# Designing a nanobody against a Parabacteroides DUF3168 protein

The target is a DUF3168 domain-containing protein from Parabacteroides, possibly just one domain of it.

Target sequence: MADQFDIVDIVFDAVEPASTGFILYKDRSADGETKNHITVRMLPLNETEVVNKGTVNINVFVKNQSNGMPDRQLMKGTVRNIKSALRNIKHPFGMYWKSRIVWSESLGEAKEGFDCTNIRFEVITEID

Starting nanobody, numbered sequentially rather than by an antibody scheme: EVQLVESGGGLVQAGGSLRLSCVASGINANNVYPAWYRQPPGNERDWVATIYRDRIRYADSVKGRFTVSRDNAKNTLYLQMNSLEPEDTATYYCWDWRKDIWGQGTLVTVSS

Predicted structure:
Amino acid sequence: MADQFDIVDIVFDAVEPASTGFILYKDRSADGETKNHITVRMLPLNETEVVNKGTVNINVFVKNQSNGMPDRQLMKGTVRNIKSALRNIKHPFGMYWKSRIVWSESLGEAKEGFDCTNIRFEVITEID
Amino acid sequence: EVQLVESGGGLVQAGGSLRLSCVASGINANNVYPAWYRQPPGNERDWVATIYRDRIRYADSVKGRFTVSRDNAKNTLYLQMNSLEPEDTATYYCWDWRKDIWGQGTLVTVSS
Repeated sequence: MADQFDIVDIVFDAVEPASTGFILYKDRSADGETKNHITVRMLPLNETEVVNKGTVNINVFVKNQSNGMPDRQLMKGTVRNIKSALRNIKHPFGMYWKSRIVWSESLGEAKEGFDCTNIRFEVITEID
Repeated sequence: EVQLVESGGGLVQAGGSLRLSCVASGINANNVYPAWYRQPPGNERDWVATIYRDRIRYADSVKGRFTVSRDNAKNTLYLQMNSLEPEDTATYYCWDWRKDIWGQGTLVTVSS
């Protein structure tokens, strides 16, 4: 059986090998993080209708270069690798898993000193 | 770089037992998310059992008869198969969920 914690763990474990050199966090980063990092967080649903559906935000934070400019090539490569990993997820216990990338959106410098990208990932899986 | 190698298959009479091994190389044991699948002759691969984090699950057809275990020091996953039935005849594969890497398979034949 899968619940929201299983979904976050599965996504986290799938993204980790696709993001070499990044520190991965569940939910939020450590205070004062200064290195390239990724957060993986499941969104709560307003309607509490989560029967077997989860929405996950994967936020990618790439530290700006020494001249203050974003490192676009690292961001592009990392996002591509994460998207590939997300598309290839199979449920580790063979349960139903259907997913899609809803969007990939630049957030600019939403966190000071970092270029930021949000990947929104939707999962439908069997919970009961 | 990452390899999974199965062993322990063979011919066994119904009611007998076998233990299969899957040795992982090229990867840290803590980063292996192993599963067993089997492919009966002329059929598709079927899931058998998985260890994922602190949880183990079995296909209904093997519950109570098969047991998975792992030895992280040896990077080895085991499948203990007891009370074997002719329907268990298949090539058994070990698979790493995270890297999507398959072993070569080991044939198990259960005769009546």

All structures and binding effects described here are computed predictions, and none has been measured.

## Around the rim of the interface

What happens in a trial of V32->K, R57->K and D100->N on the starting binder? Predicted binding is stronger, and this variant becomes the incumbent, the design on which further trials are built and judged. In CDR1, V32 has no stable contact, whereas K32 forms a salt bridge with target D13. K57 in CDR2 rests against target F93, as the arginine did. In CDR3, N100 packs against target K90, which D100 only grazes. Lysine plausibly suits the acidic helix around D13, but no substitution can be credited alone. Nearby, binder Y52 trades its hydrogen bonds to target D9 and D13 for one to D6.

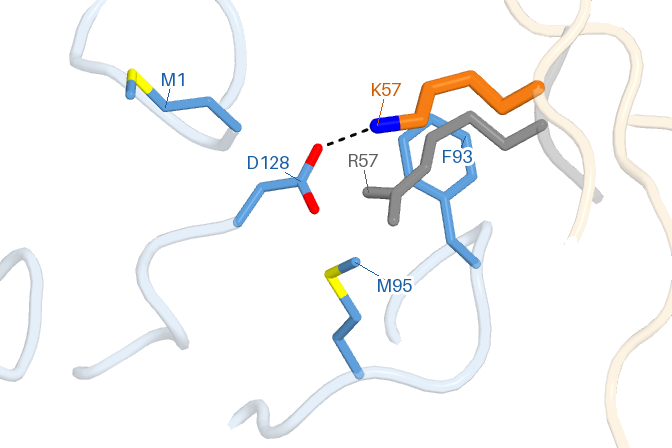
R57->K is shown with target M1, F93, M95 and D128, with the old side chain gray, the new one orange and the target's residues blue. Only one of the repeated predictions is pictured each time, with dashes for its possible hydrogen bonds; only those that persist from model to model count as bonds in the text.

## CDR2 and the target's F93 loop

How does R55->K compare with the incumbent? The score is essentially unchanged, so the incumbent stays. Binder R55 forms a salt bridge with target D6, while the shorter lysine finds no lasting partner. That bridge appears to contribute little.

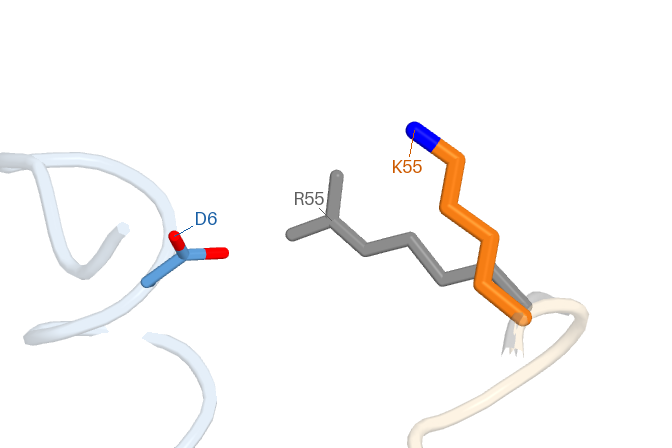
R55->K is shown beside target D6.

What does Y52->L do? Predicted binding is about the same, and tyrosine is retained. Binder Y52 hydrogen-bonds to target D6 and lies against D6, P92 and F93, of which leucine keeps only F93. Binder Y33 and W95 gain packing on target I10 and P92 respectively, which may compensate.

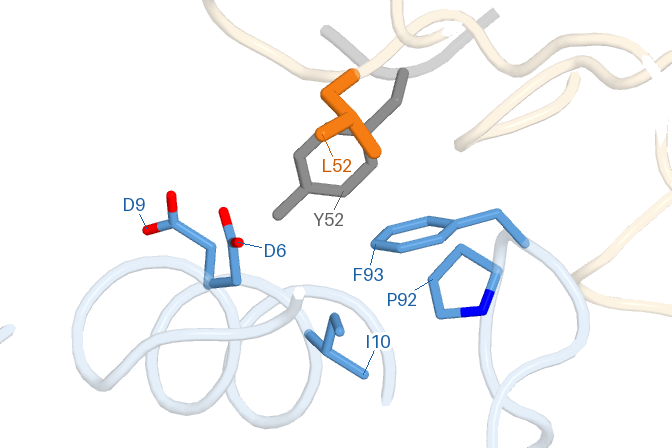
Y52->L is shown with target D6, D9, I10, P92 and F93.

And T50->I? This variant is far inferior by the score and is dropped. Binder T50 hydrogen-bonds to the backbone of target P92 while nestling against P92 and F93. With isoleucine, no reliable binding arrangement emerges. Since isoleucine is larger and has no hydroxyl, crowding or the missing hydrogen bond could be responsible.

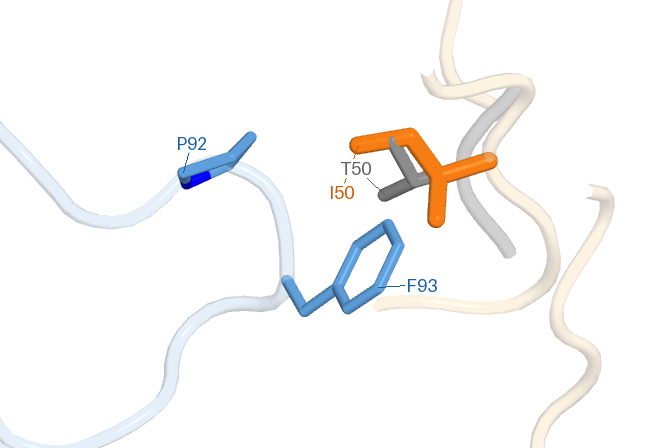
T50->I is shown against target P92 and F93.

## Between the acidic helix and the loop

How do Y33->R, Y52->N and N100->S fare together? Predicted binding is much weaker, and the incumbent stands. Binder Y33 hydrogen-bonds to target D13 and touches P92, Y52 covers target P92 and F93, and N100 meets target K90. The variant cannot be placed on the target with confidence, so its contacts are unknown. Removing both aromatic rings may cost packing, but the serine could matter as much.

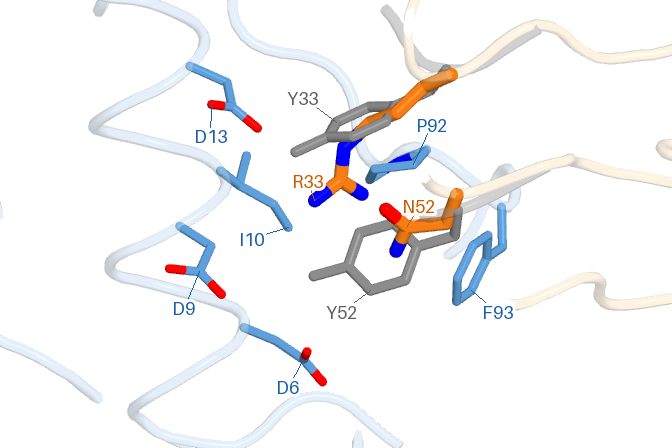
Y33->R and Y52->N, with the variant laid onto the earlier design's pose, are shown with target D6, D9, I10, D13, P92 and F93.

What about Y33->L, R53->K and N100->V? The trio is inferior by the score and is set aside. The binder shifts, and L33 loses the tyrosine's hold on target D13 and P92. Binder R53 forms salt bridges with both target D9 and D13, despite the like charge of target K26 nearby, but lysine keeps only the D13 bridge. V100 touches target N88 instead of K90. A looser polar grip on the helix is one plausible cause.

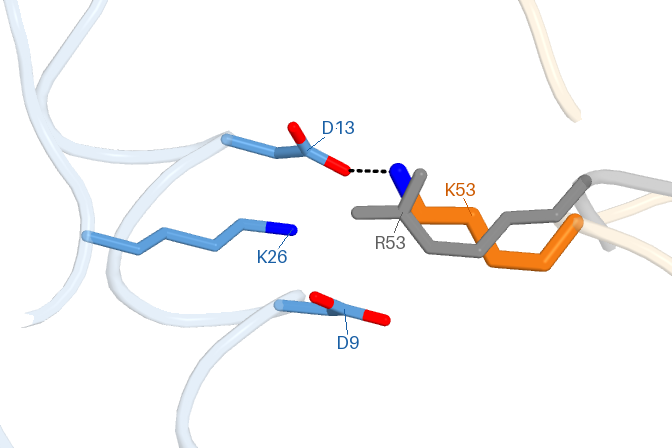
R53->K is shown with target D9, D13 and K26.

Where do T50->I, Y52->D and R53->T lead? They score far below the incumbent and are discarded. No convincing complex is modelled. The binder gives up the hydroxyl at target P92, the ring over F93 and the positive charge facing D9 and D13, while adding an acid near an acidic surface. T50->I does comparable damage alone, so the other substitutions cannot be judged.

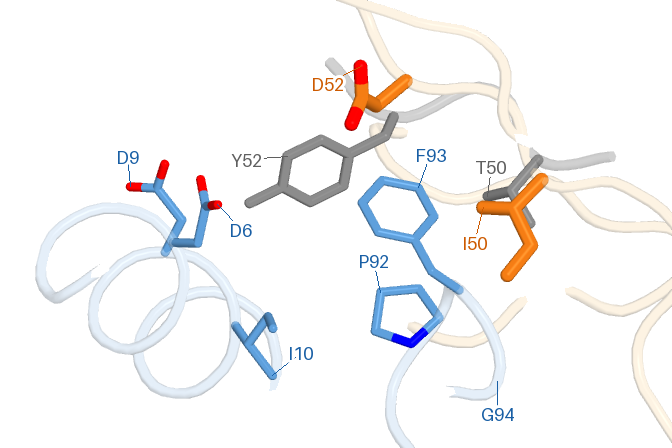
Y52->D and T50->I are shown with target D6, D9, I10, P92, F93 and G94.

What follows from K32->Y, R55->N and K57->P? Predicted binding weakens, leaving the incumbent in place. Binder Y32 loses the lysine's salt bridge to target D13, and N55 loses the arginine's to D6, though P57 still touches target F93. Binder Y33 also lets go of its hydrogen bond to D13. Since the D6 bridge seems dispensable, the changes around D13 or the proline's backbone constraint are likelier causes.

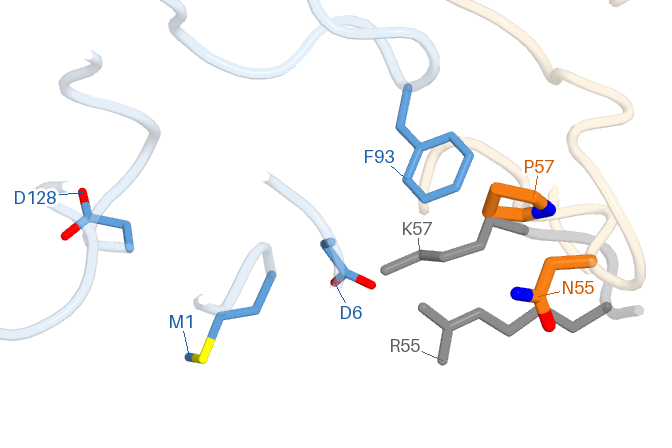
K57->P and R55->N are shown with target M1, D6, F93 and D128.

## Along the target's K90–G94 loop

What is the effect of T50->W? The variant is greatly inferior by the score and is not kept. Threonine's hydrogen bond and packing at target P92 and F93 give way to a model with no dependable placement. A bulky indole probably cannot fit so close to the loop.

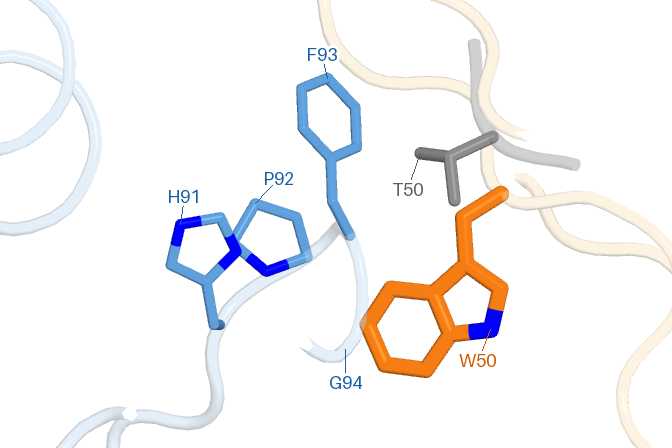
T50->W is shown with target H91, P92, F93 and G94.

How does R55->H turn out? It is level with the incumbent, which remains. Like lysine, histidine loses the salt bridge to target D6 and makes no persistent contact in its place. This again suggests that binder position 55 matters little.

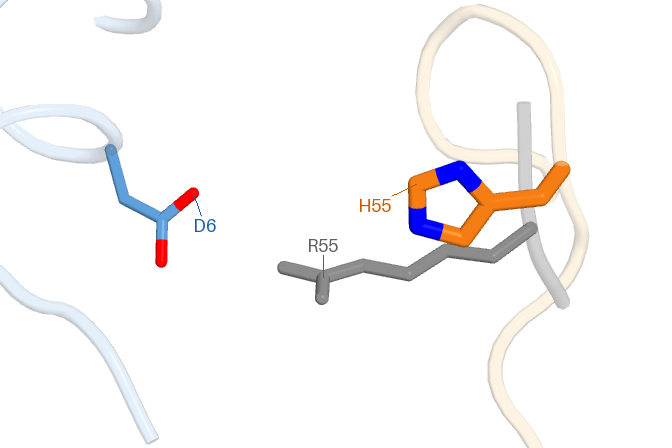
R55->H is shown beside target D6.

What does N100->S do by itself? Predicted binding is far weaker, so asparagine stays. Binder N100 packs against target K90, and with serine the complex becomes too uncertain to read. That modest contact hardly explains so large an effect. Still, this substitution could by itself account for the result of the earlier trial containing it.

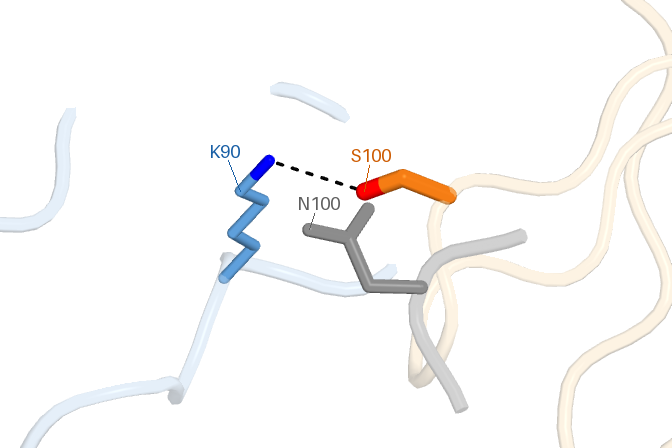
N100->S is shown beside target K90.

What comes of combining T50->H, Y52->L and R53->N? The score falls steeply, and the incumbent holds. No trustworthy arrangement is found. Y52->L is neutral alone, so suspicion falls on the binder's histidine, bulkier than the threonine against target P92, and its asparagine, which cannot form arginine's salt bridges to target D9 and D13.

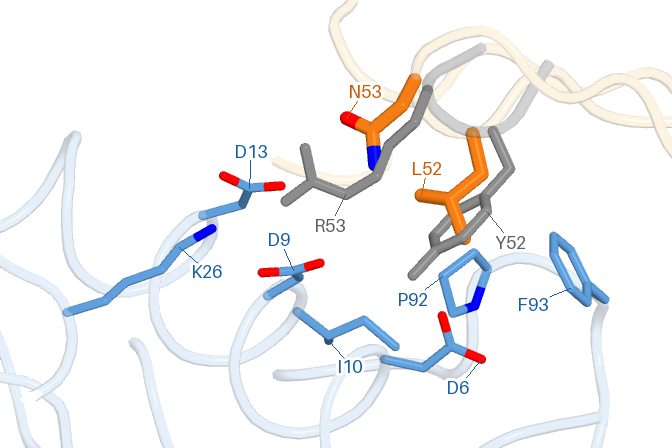
Y52->L and R53->N, with the variant laid onto the earlier design's pose, are shown with target D6, D9, I10, D13, K26, P92 and F93.

And the polar substitution T50->Q? Predicted binding is much weaker than the incumbent's, and threonine remains. The variant has no well-defined position on the target. Glutamine can donate a hydrogen bond, but is probably too long to reproduce threonine's close fit at target P92 and F93. Polarity alone appears insufficient.

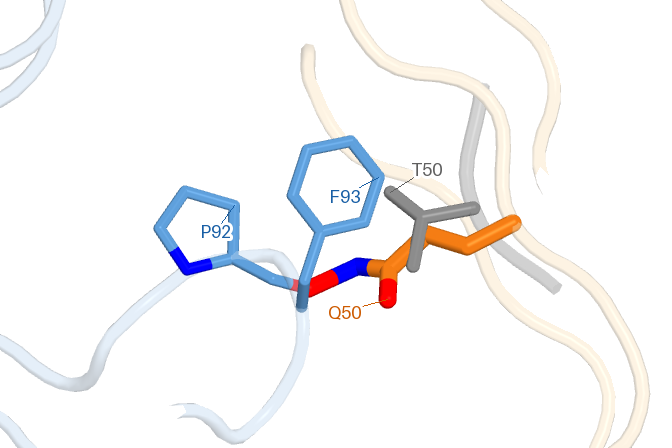
T50->Q is shown against target P92 and F93.

## CDR3 and the helix around P17

What happens with R98->Y? It is superior by the score and becomes the new incumbent. Binder R98 forms a salt bridge with target E16 in the starting design, but by now only packs on P17. Tyrosine covers both target A14 and P17, and its backbone hydrogen-bonds to target N88. A flat ring plausibly suits this small nonpolar patch better than a flexible, charged chain. Binder N30 and Y33 gain contact with target P17 and I10 respectively, while binder K32 loses its salt bridge to D13.

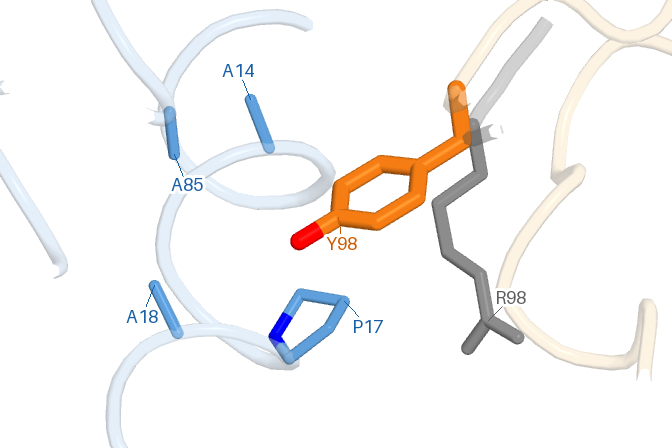
R98->Y is shown with target A14, P17, A18 and A85.

How does the new incumbent respond to Y33->W, Y98->R and N100->D? Predicted binding drops sharply, and the variant is rejected. Binder W33 keeps the hydrogen bond to target D13 but loses packing on I10 and P92. R98 touches target D13 and A14, giving up P17 and the bond to N88, while D100 still meets target K90. Undoing R98->Y probably contributes, though the shares cannot be separated.

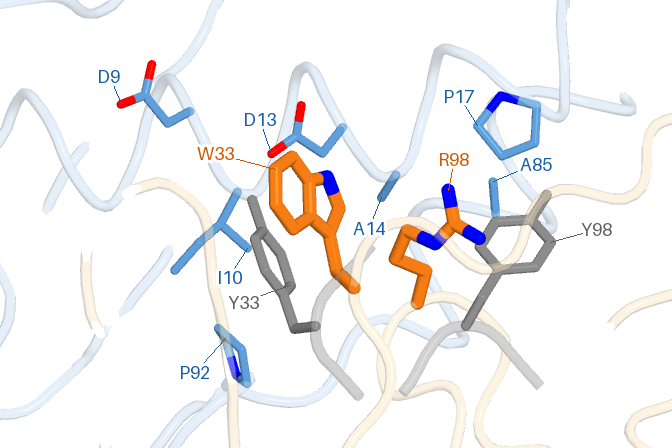
Y98->R and Y33->W are shown with target D9, I10, D13, A14, P17, A85 and P92.

What about A59->Q, W97->Y and Y98->S? This set is far inferior by the score and goes no further. The model settles on no credible complex. Binder A59 has no regular target contact, but W97 lies on target D13 and A14 and hydrogen-bonds to the backbone of K90, while Y98 covers A14 and P17. Shrinking both aromatic side chains may strip CDR3 of its footing on the helix.

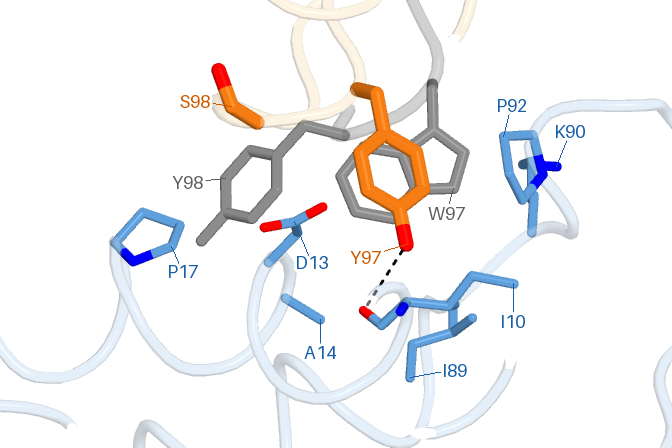
W97->Y and Y98->S are shown with target I10, D13, A14, P17, I89, K90 and P92.

## CDR2 at P92 and F93

What results from T50->D, Y52->Q and Y58->E? Predicted binding is far weaker, so the incumbent is unchanged. Binder D50 and Q52 still touch target F93, but both lose P92, including threonine's hydrogen bond to it. Position 58 stays clear of the target with either residue. A charged aspartate cannot donate that bond, and the added negative charge may also sit poorly with the target's acidic helix.

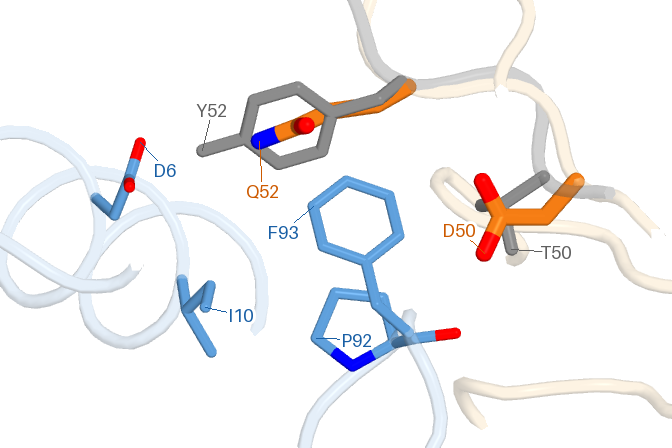
Y52->Q and T50->D are shown with target D6, I10, P92 and F93.

## What this target wants from a binder

The best design overall carries V32->K, R57->K, R98->Y and D100->N. It is far superior to the start by the score, and its interface is predicted with moderate confidence.

Final sequence: EVQLVESGGGLVQAGGSLRLSCVASGINANNKYPAWYRQPPGNERDWVATIYRDRIKYADSVKGRFTVSRDNAKNTLYLQMNSLEPEDTATYYCWDWYKNIWGQGTLVTVSS

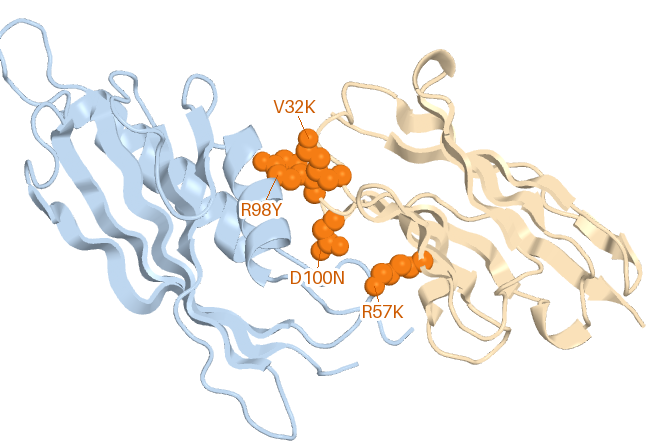
The whole final complex is shown with the target pale blue, the binder pale orange and the side chains that differ from the start as orange spheres.

At the target's P92–F93 loop, the predictions favor a small hydrogen-bond donor at binder position 50. Every variant lacking this threonine scores far worse, including the single substitutions to isoleucine, tryptophan and glutamine. Binder W47, Y52 and K57 surround target F93, and leucine is tolerated at position 52.

At the acidic helix, they favor keeping binder R53 against target D9 and D13, and Y33 for a hydrogen bond to D13 with packing on I10 and P92. Both are tested only in combinations, as is K32, which ends up packing on D13 without a salt bridge. Binder position 55 accepts lysine or histidine with little predicted cost.

In CDR3, they favor aromatic side chains: binder W95 and W97 by target K90, and especially Y98 over target A14 and P17, the only gain traced to a single substitution. Asparagine is the preferred residue at binder position 100. The predictions argue against serine there, against replacing T50 and, less directly, against shrinking the CDR3 rings or adding acids to CDR2.